Substitutions in a minibinder against a fructosamine kinase family protein

The target is a fructosamine kinase family protein from Verrucomicrobiota.

Target sequence: MSIYKSIEEAISKATGNLFRIVDRSPIGGGCINQAEKLEGSRDAFFLKTNRASFLPQFDNEIASLRELAETQAIRVPTPIASGTSDGKSYLVLEYIPQSRPGKRSWEILGQQLANLHRFSSPRFGWNRNNAIGATPQINTPRDNWINFYQEHRLTFQIDLAAHKGFRLANSKALLESIPLFFADYEPEASLLHGDLWSGNVSFDHHEDPFLFDPCCYYGDRETDIAFTEFFGGFDPRFYKSYNEAYPLNSGYEQRRILYNLYHCLNHYNLFGSPYDRQASAMVSDLLTAI

Starting binder sequence: DDDDEDVKKVKASMTVEDDGREVPLEIEVTKDGDKVTVKITADEDSEKEVVVPEGTKAVQLDVDGEPIYIMLVLDKNNILTVHKGESTKQIDLR

All structures and outcomes here are computed predictions, and none has been tested by experiment.

The first mutant is T56P, in strand 5 of the binder, where T56 only grazes target W197. The substitution is annotated as strongly affinity-enhancing in the prediction. P56 rests against target W197 and F231. Elsewhere, binder K57 gains a hydrogen bond to the backbone of target C31, while binder M71 loses contact with target Y275. The nonpolar proline ring probably suits the two aromatic side chains better than a threonine hydroxyl does, and it may also stiffen the local backbone. T56P becomes the baseline.

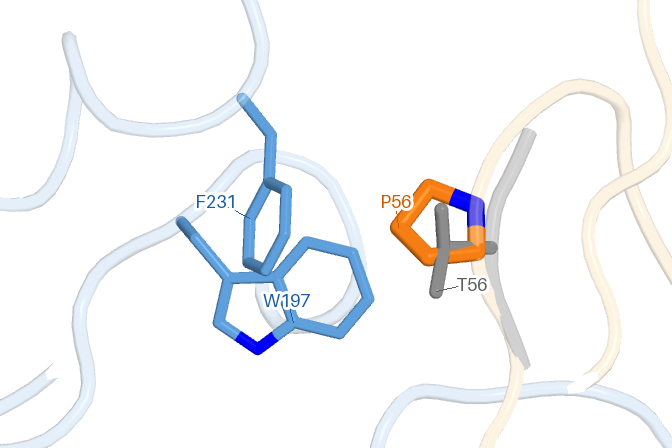
T56P beside target W197 and F231, with the old side chain in gray, the new one in orange and target residues in blue. Here and below, any dashes link polar atoms that lie close in one sampled model; a bond that most other predictions lack is treated as absent in the text.

I70Y changes a strand 6 residue that makes only marginal contact with target F271. The predicted interaction with the target suffers badly. Y70 is no more engaged with F271 than isoleucine was, so the contacts do not explain the loss. One possibility is that the larger ring disturbs the binder's own packing. The baseline keeps I70.

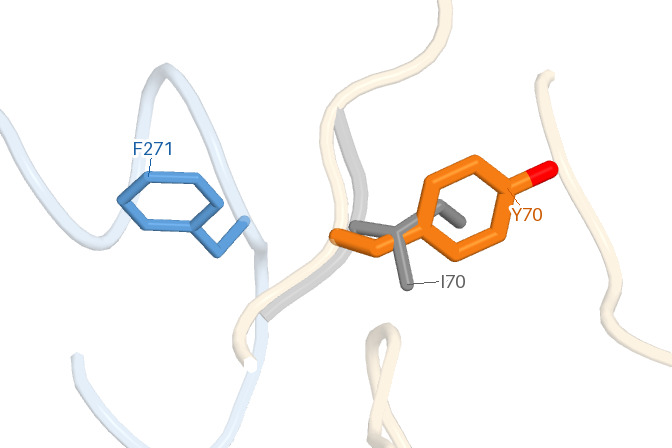
I70Y, shown with target F271.

E86F replaces a loop glutamate that lies against target S273, hydrogen bonds to it, and forms a salt bridge with target R277. In silico, E86F should lower affinity sharply. The mutant cannot be placed on the target with confidence, so its contacts are unknown. Phenylalanine can supply neither the hydrogen bond nor the negative charge, which is the likely cause. E86 stays.

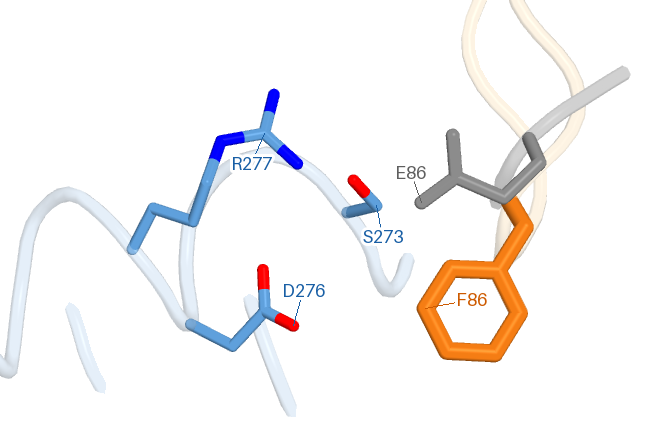
E86F, with target S273, D276 and R277.

M71E falls in strand 6, where the baseline methionine leans on target F271. In this mutant, the binder's modelled hold on the target is stronger. E71 keeps the F271 contact and also reaches target Y275, both packing against it and forming a hydrogen bond. Glutamate seems to serve two purposes, with its methylene groups lying along the aromatic surface and its carboxylate accepting a bond from the tyrosine hydroxyl. The baseline is now T56P/M71E.

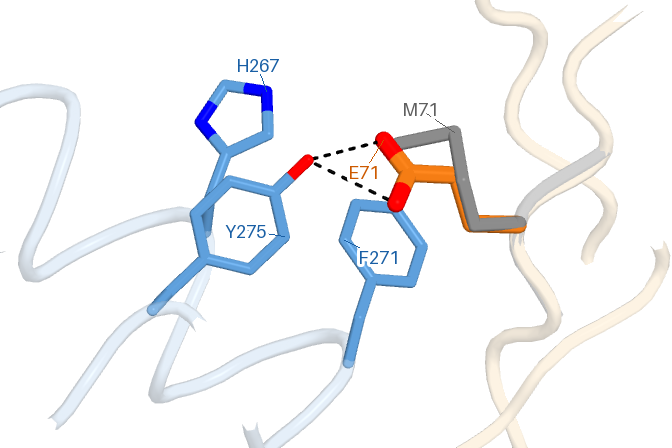
M71E among target H267, F271 and Y275.

G85Y adds a side chain to a loop glycine whose backbone hydrogen bonds to the backbone of target F271. The predicted change in binding is a decrease. Y85 preserves that bond and touches target F271 and G272, but binder K84 loses its packing against F271 and binder E86 loses its salt bridge to target R277. Making room for the ring probably shifts the loop, costing more than the added contact returns. G85 is retained.

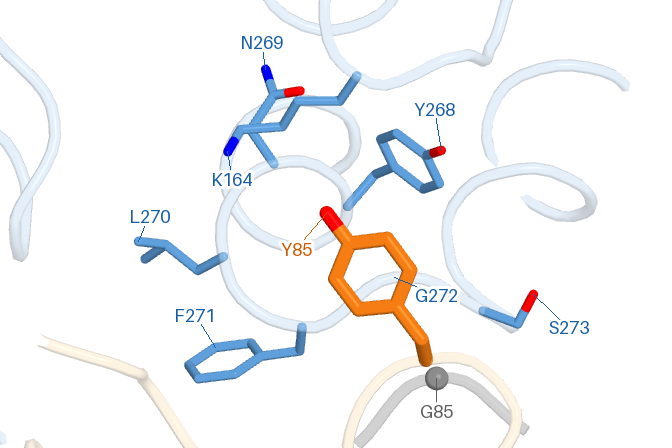
G85Y, with target K164 and the stretch from Y268 to S273.

K57Q alters a strand 5 lysine that hydrogen bonds to the target backbone at G29 and C31. The prediction marks it as essentially affinity-neutral. Q57 keeps both bonds, adds one to the backbone of target G30 and sits against G29, which binder P53 now touches as well. An extra hydrogen bond to this glycine-rich loop may do little more than replace one to water. The baseline keeps K57.

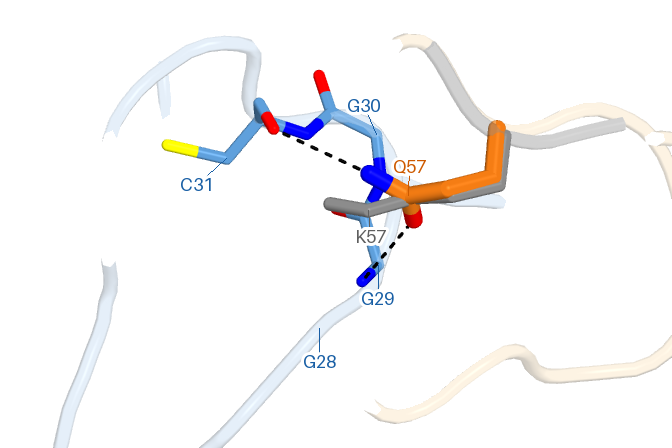
K57Q beside target G28, G29, G30 and C31.

Q60F, also in strand 5, replaces a glutamine that contacts target I32 and hydrogen bonds to target N50. The computed interaction between the target and this mutant suffers greatly. No reliable bound arrangement emerges, leaving no new contacts to inspect. A phenyl ring cannot reproduce the amide's bond to N50, and it may also be too bulky for the space beside I32. Q60 stays.

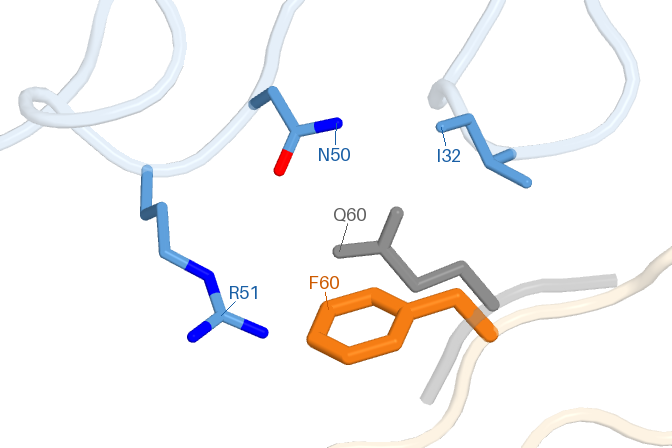
Q60F, with target I32, N50 and R51.

A58M lengthens a small strand 5 side chain that touches target F271. In silico, A58M should leave affinity about where it is. M58 reaches target I32 and L270 in addition to F271. There appears to be room for it, but the wider hydrophobic contact may be offset by the cost of immobilizing a flexible side chain. The substitution is not carried forward.

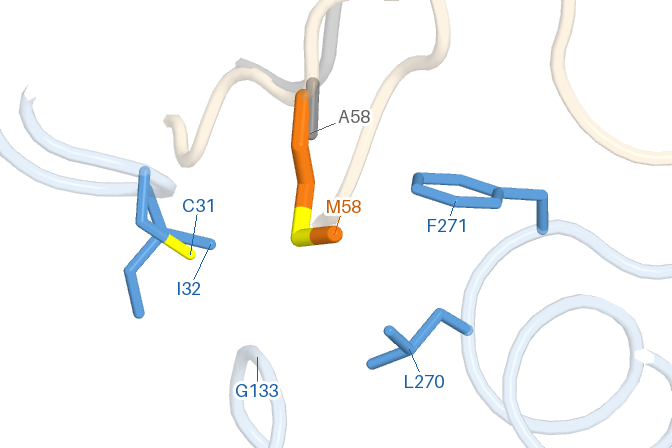
A58M among target C31, I32, G133, L270 and F271.

I70L returns to the strand 6 isoleucine that just brushes target F271. The binder's predicted hold on the target is essentially unchanged. L70 has the same marginal contact. Taken with I70Y, this suggests that the position adds little to the interface directly, and that it accepts an aliphatic residue of similar size much more readily than a large, polar aromatic one. I70 remains in the baseline.

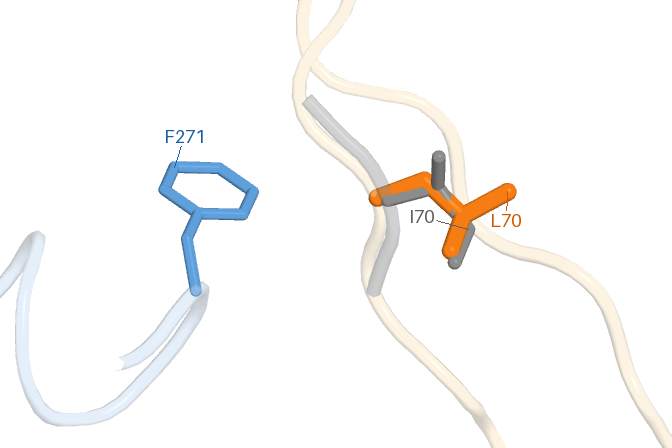
I70L, shown with target F271.

D62L removes a negative charge from strand 5. D62 forms a salt bridge with target R51 in the starting model, although in the current baseline the two hardly meet. The expected change in binding is close to none. L62 lies against R51, presumably along the nonpolar part of its side chain. The charge pair seems loose enough that a modest packing contact can stand in for it. The baseline keeps D62.

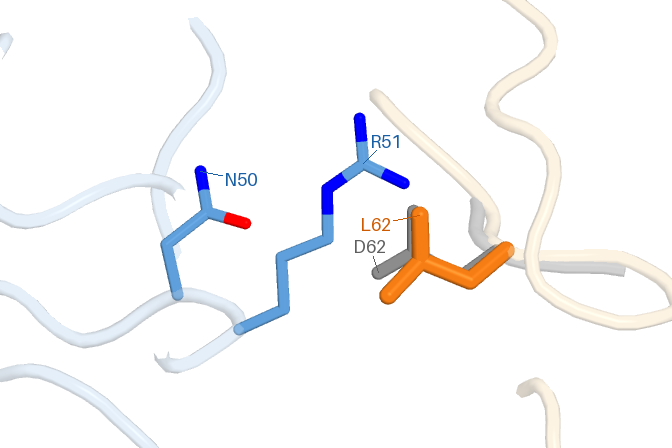
D62L beside target N50 and R51.

E71K reverses the charge of the strand 6 glutamate that contacts target F271 and Y275 and hydrogen bonds to Y275. Its computed annotation is strongly affinity-reducing. K71 hydrogen bonds to target H267 and Y275 and still touches F271, but no longer packs against Y275. Glutamate thus ranks above methionine, and lysine far below glutamate. A local preference for negative charge would fit all three, as would a benefit from packing against Y275, whereas hydrogen bonding alone would not. E71 stays.

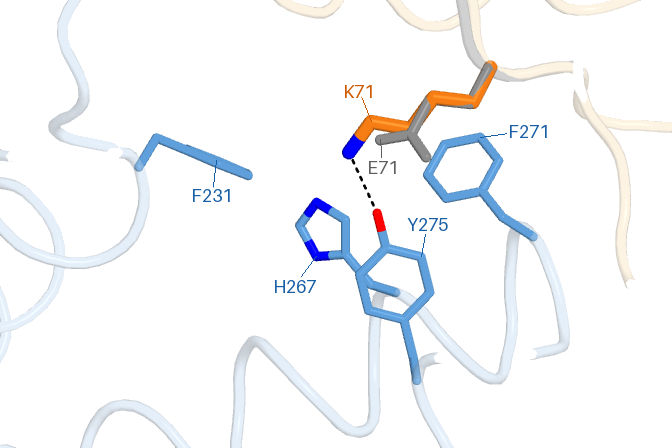
E71K among target F231, H267, F271 and Y275.

K57A shortens the strand 5 lysine that hydrogen bonds to the backbone of target G29 and C31. The modelled interaction with the target is largely unaffected. A57 loses both bonds and only skims G29. Since lysine, glutamine and alanine all rank about alike, the hydrogen bonds from this position probably contribute little net benefit. The baseline keeps K57.

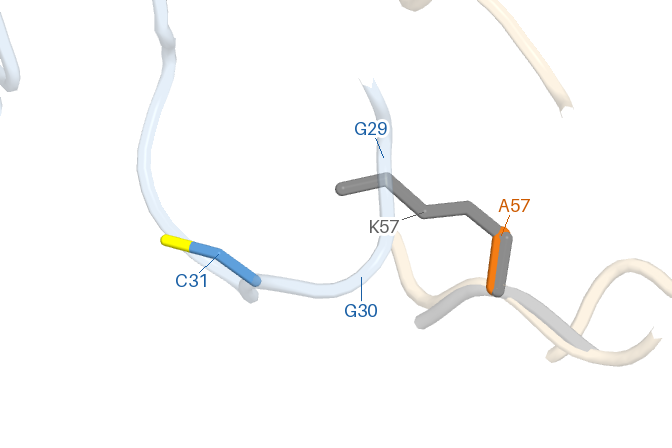
K57A beside target G29, G30 and C31.

Y69L replaces the strand 6 tyrosine that spans target I32, A134, L270 and F271. In silico, Y69L should lower affinity by a wide margin. L69 still meets I32, L270 and F271 but falls short of A134. The long, flat tyrosine side chain probably fills the space between these target residues in a way that a shorter, branched one cannot, even though leucine is hydrophobic. Y69 is retained.

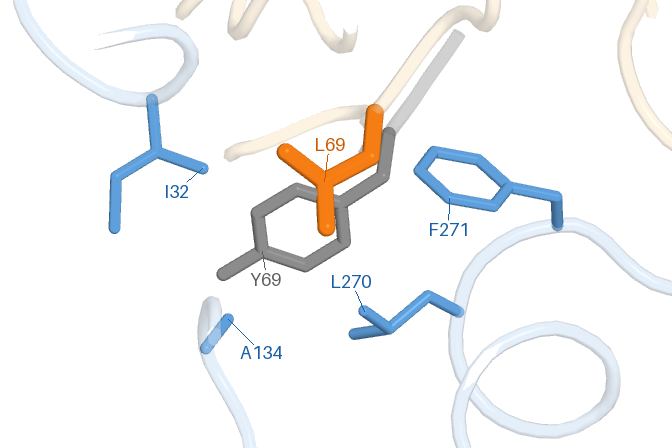
Y69L, with target I32, A134, L270 and F271.

V51F enlarges a strand 4 valine that sits against target P26 and I27. In this mutant, the binder's predicted hold on the target is weaker. F51 keeps both contacts and extends to target G28, while binder E49 loses its contact with P26. The ring may wedge strand 4 away from a closer fit along this part of the target. The baseline keeps V51.

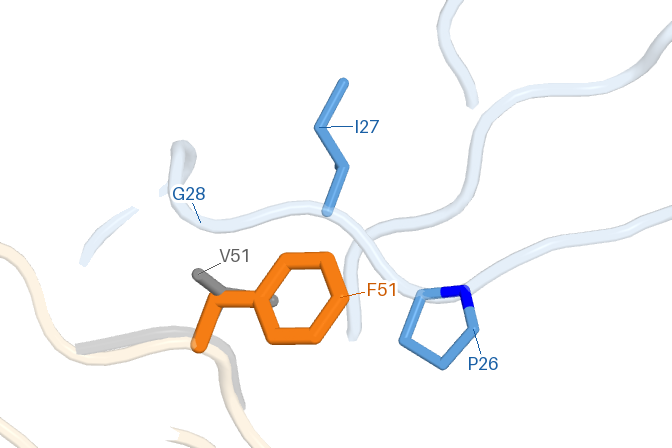
V51F beside target P26, I27 and G28.

K48A shortens a strand 4 lysine that rests against target Q34. The predicted change in binding is an increase. A48 hardly reaches Q34, but two residues in binder strand 3 now engage target P26, with K35 hydrogen bonding to its backbone and T37 packing against it. Removing the long, charged side chain may let the binder's sheet settle closer to the target. K48A joins the baseline.

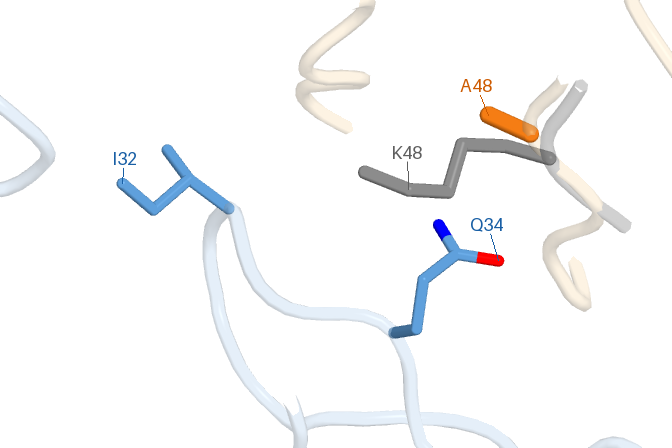
K48A, with target I32 and Q34.

The best design of the series is K48A/T56P/M71E. It ranks far above the starting binder, and its interface is predicted with confidence.

Final binder sequence: DDDDEDVKKVKASMTVEDDGREVPLEIEVTKDGDKVTVKITADEDSEAEVVVPEGPKAVQLDVDGEPIYIELVLDKNNILTVHKGESTKQIDLR

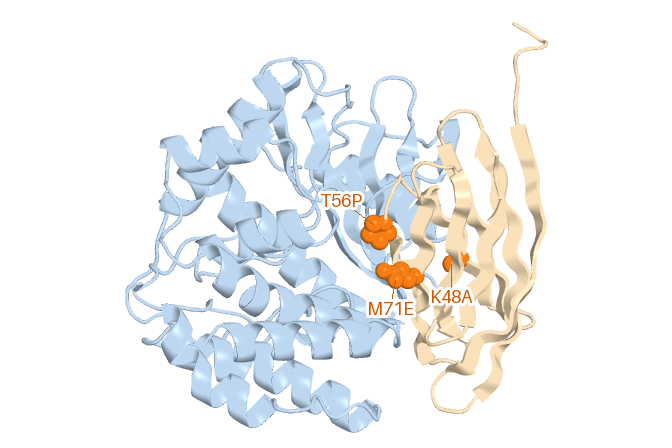
The whole final complex, with the target in pale blue, the binder in pale orange and the side chains of binder A48, P56 and E71 as orange spheres.

The predictions favor a binder that covers the hydrophobic surface around target I32, L270 and F271 and makes specific polar contacts at its edges. At binder position 69 they prefer tyrosine, which reaches across to target A134, well above leucine. They favor proline at 56 against target W197 and F231, and glutamate at 71, which both packs against and hydrogen bonds to target Y275. Glutamine at 60, bonded to target N50, and glutamate at 86, paired with target S273 and R277, also appear to carry the interface, since phenylalanine at either position leaves no dependable bound model.

Smaller side chains are favored at several flanking binder positions: alanine at 48, valine at 51 and glycine at 85. Positions 57, 58 and 62 tolerate the substitutions tried, and 70 accepts isoleucine or leucine. The predictions argue against lysine at 71 and against bulky aromatic rings at 51, 60, 70, 85 and 86. Added contacts alone are a poor guide to predicted affinity here, so a substitution is best judged together with its effect on the neighboring contacts.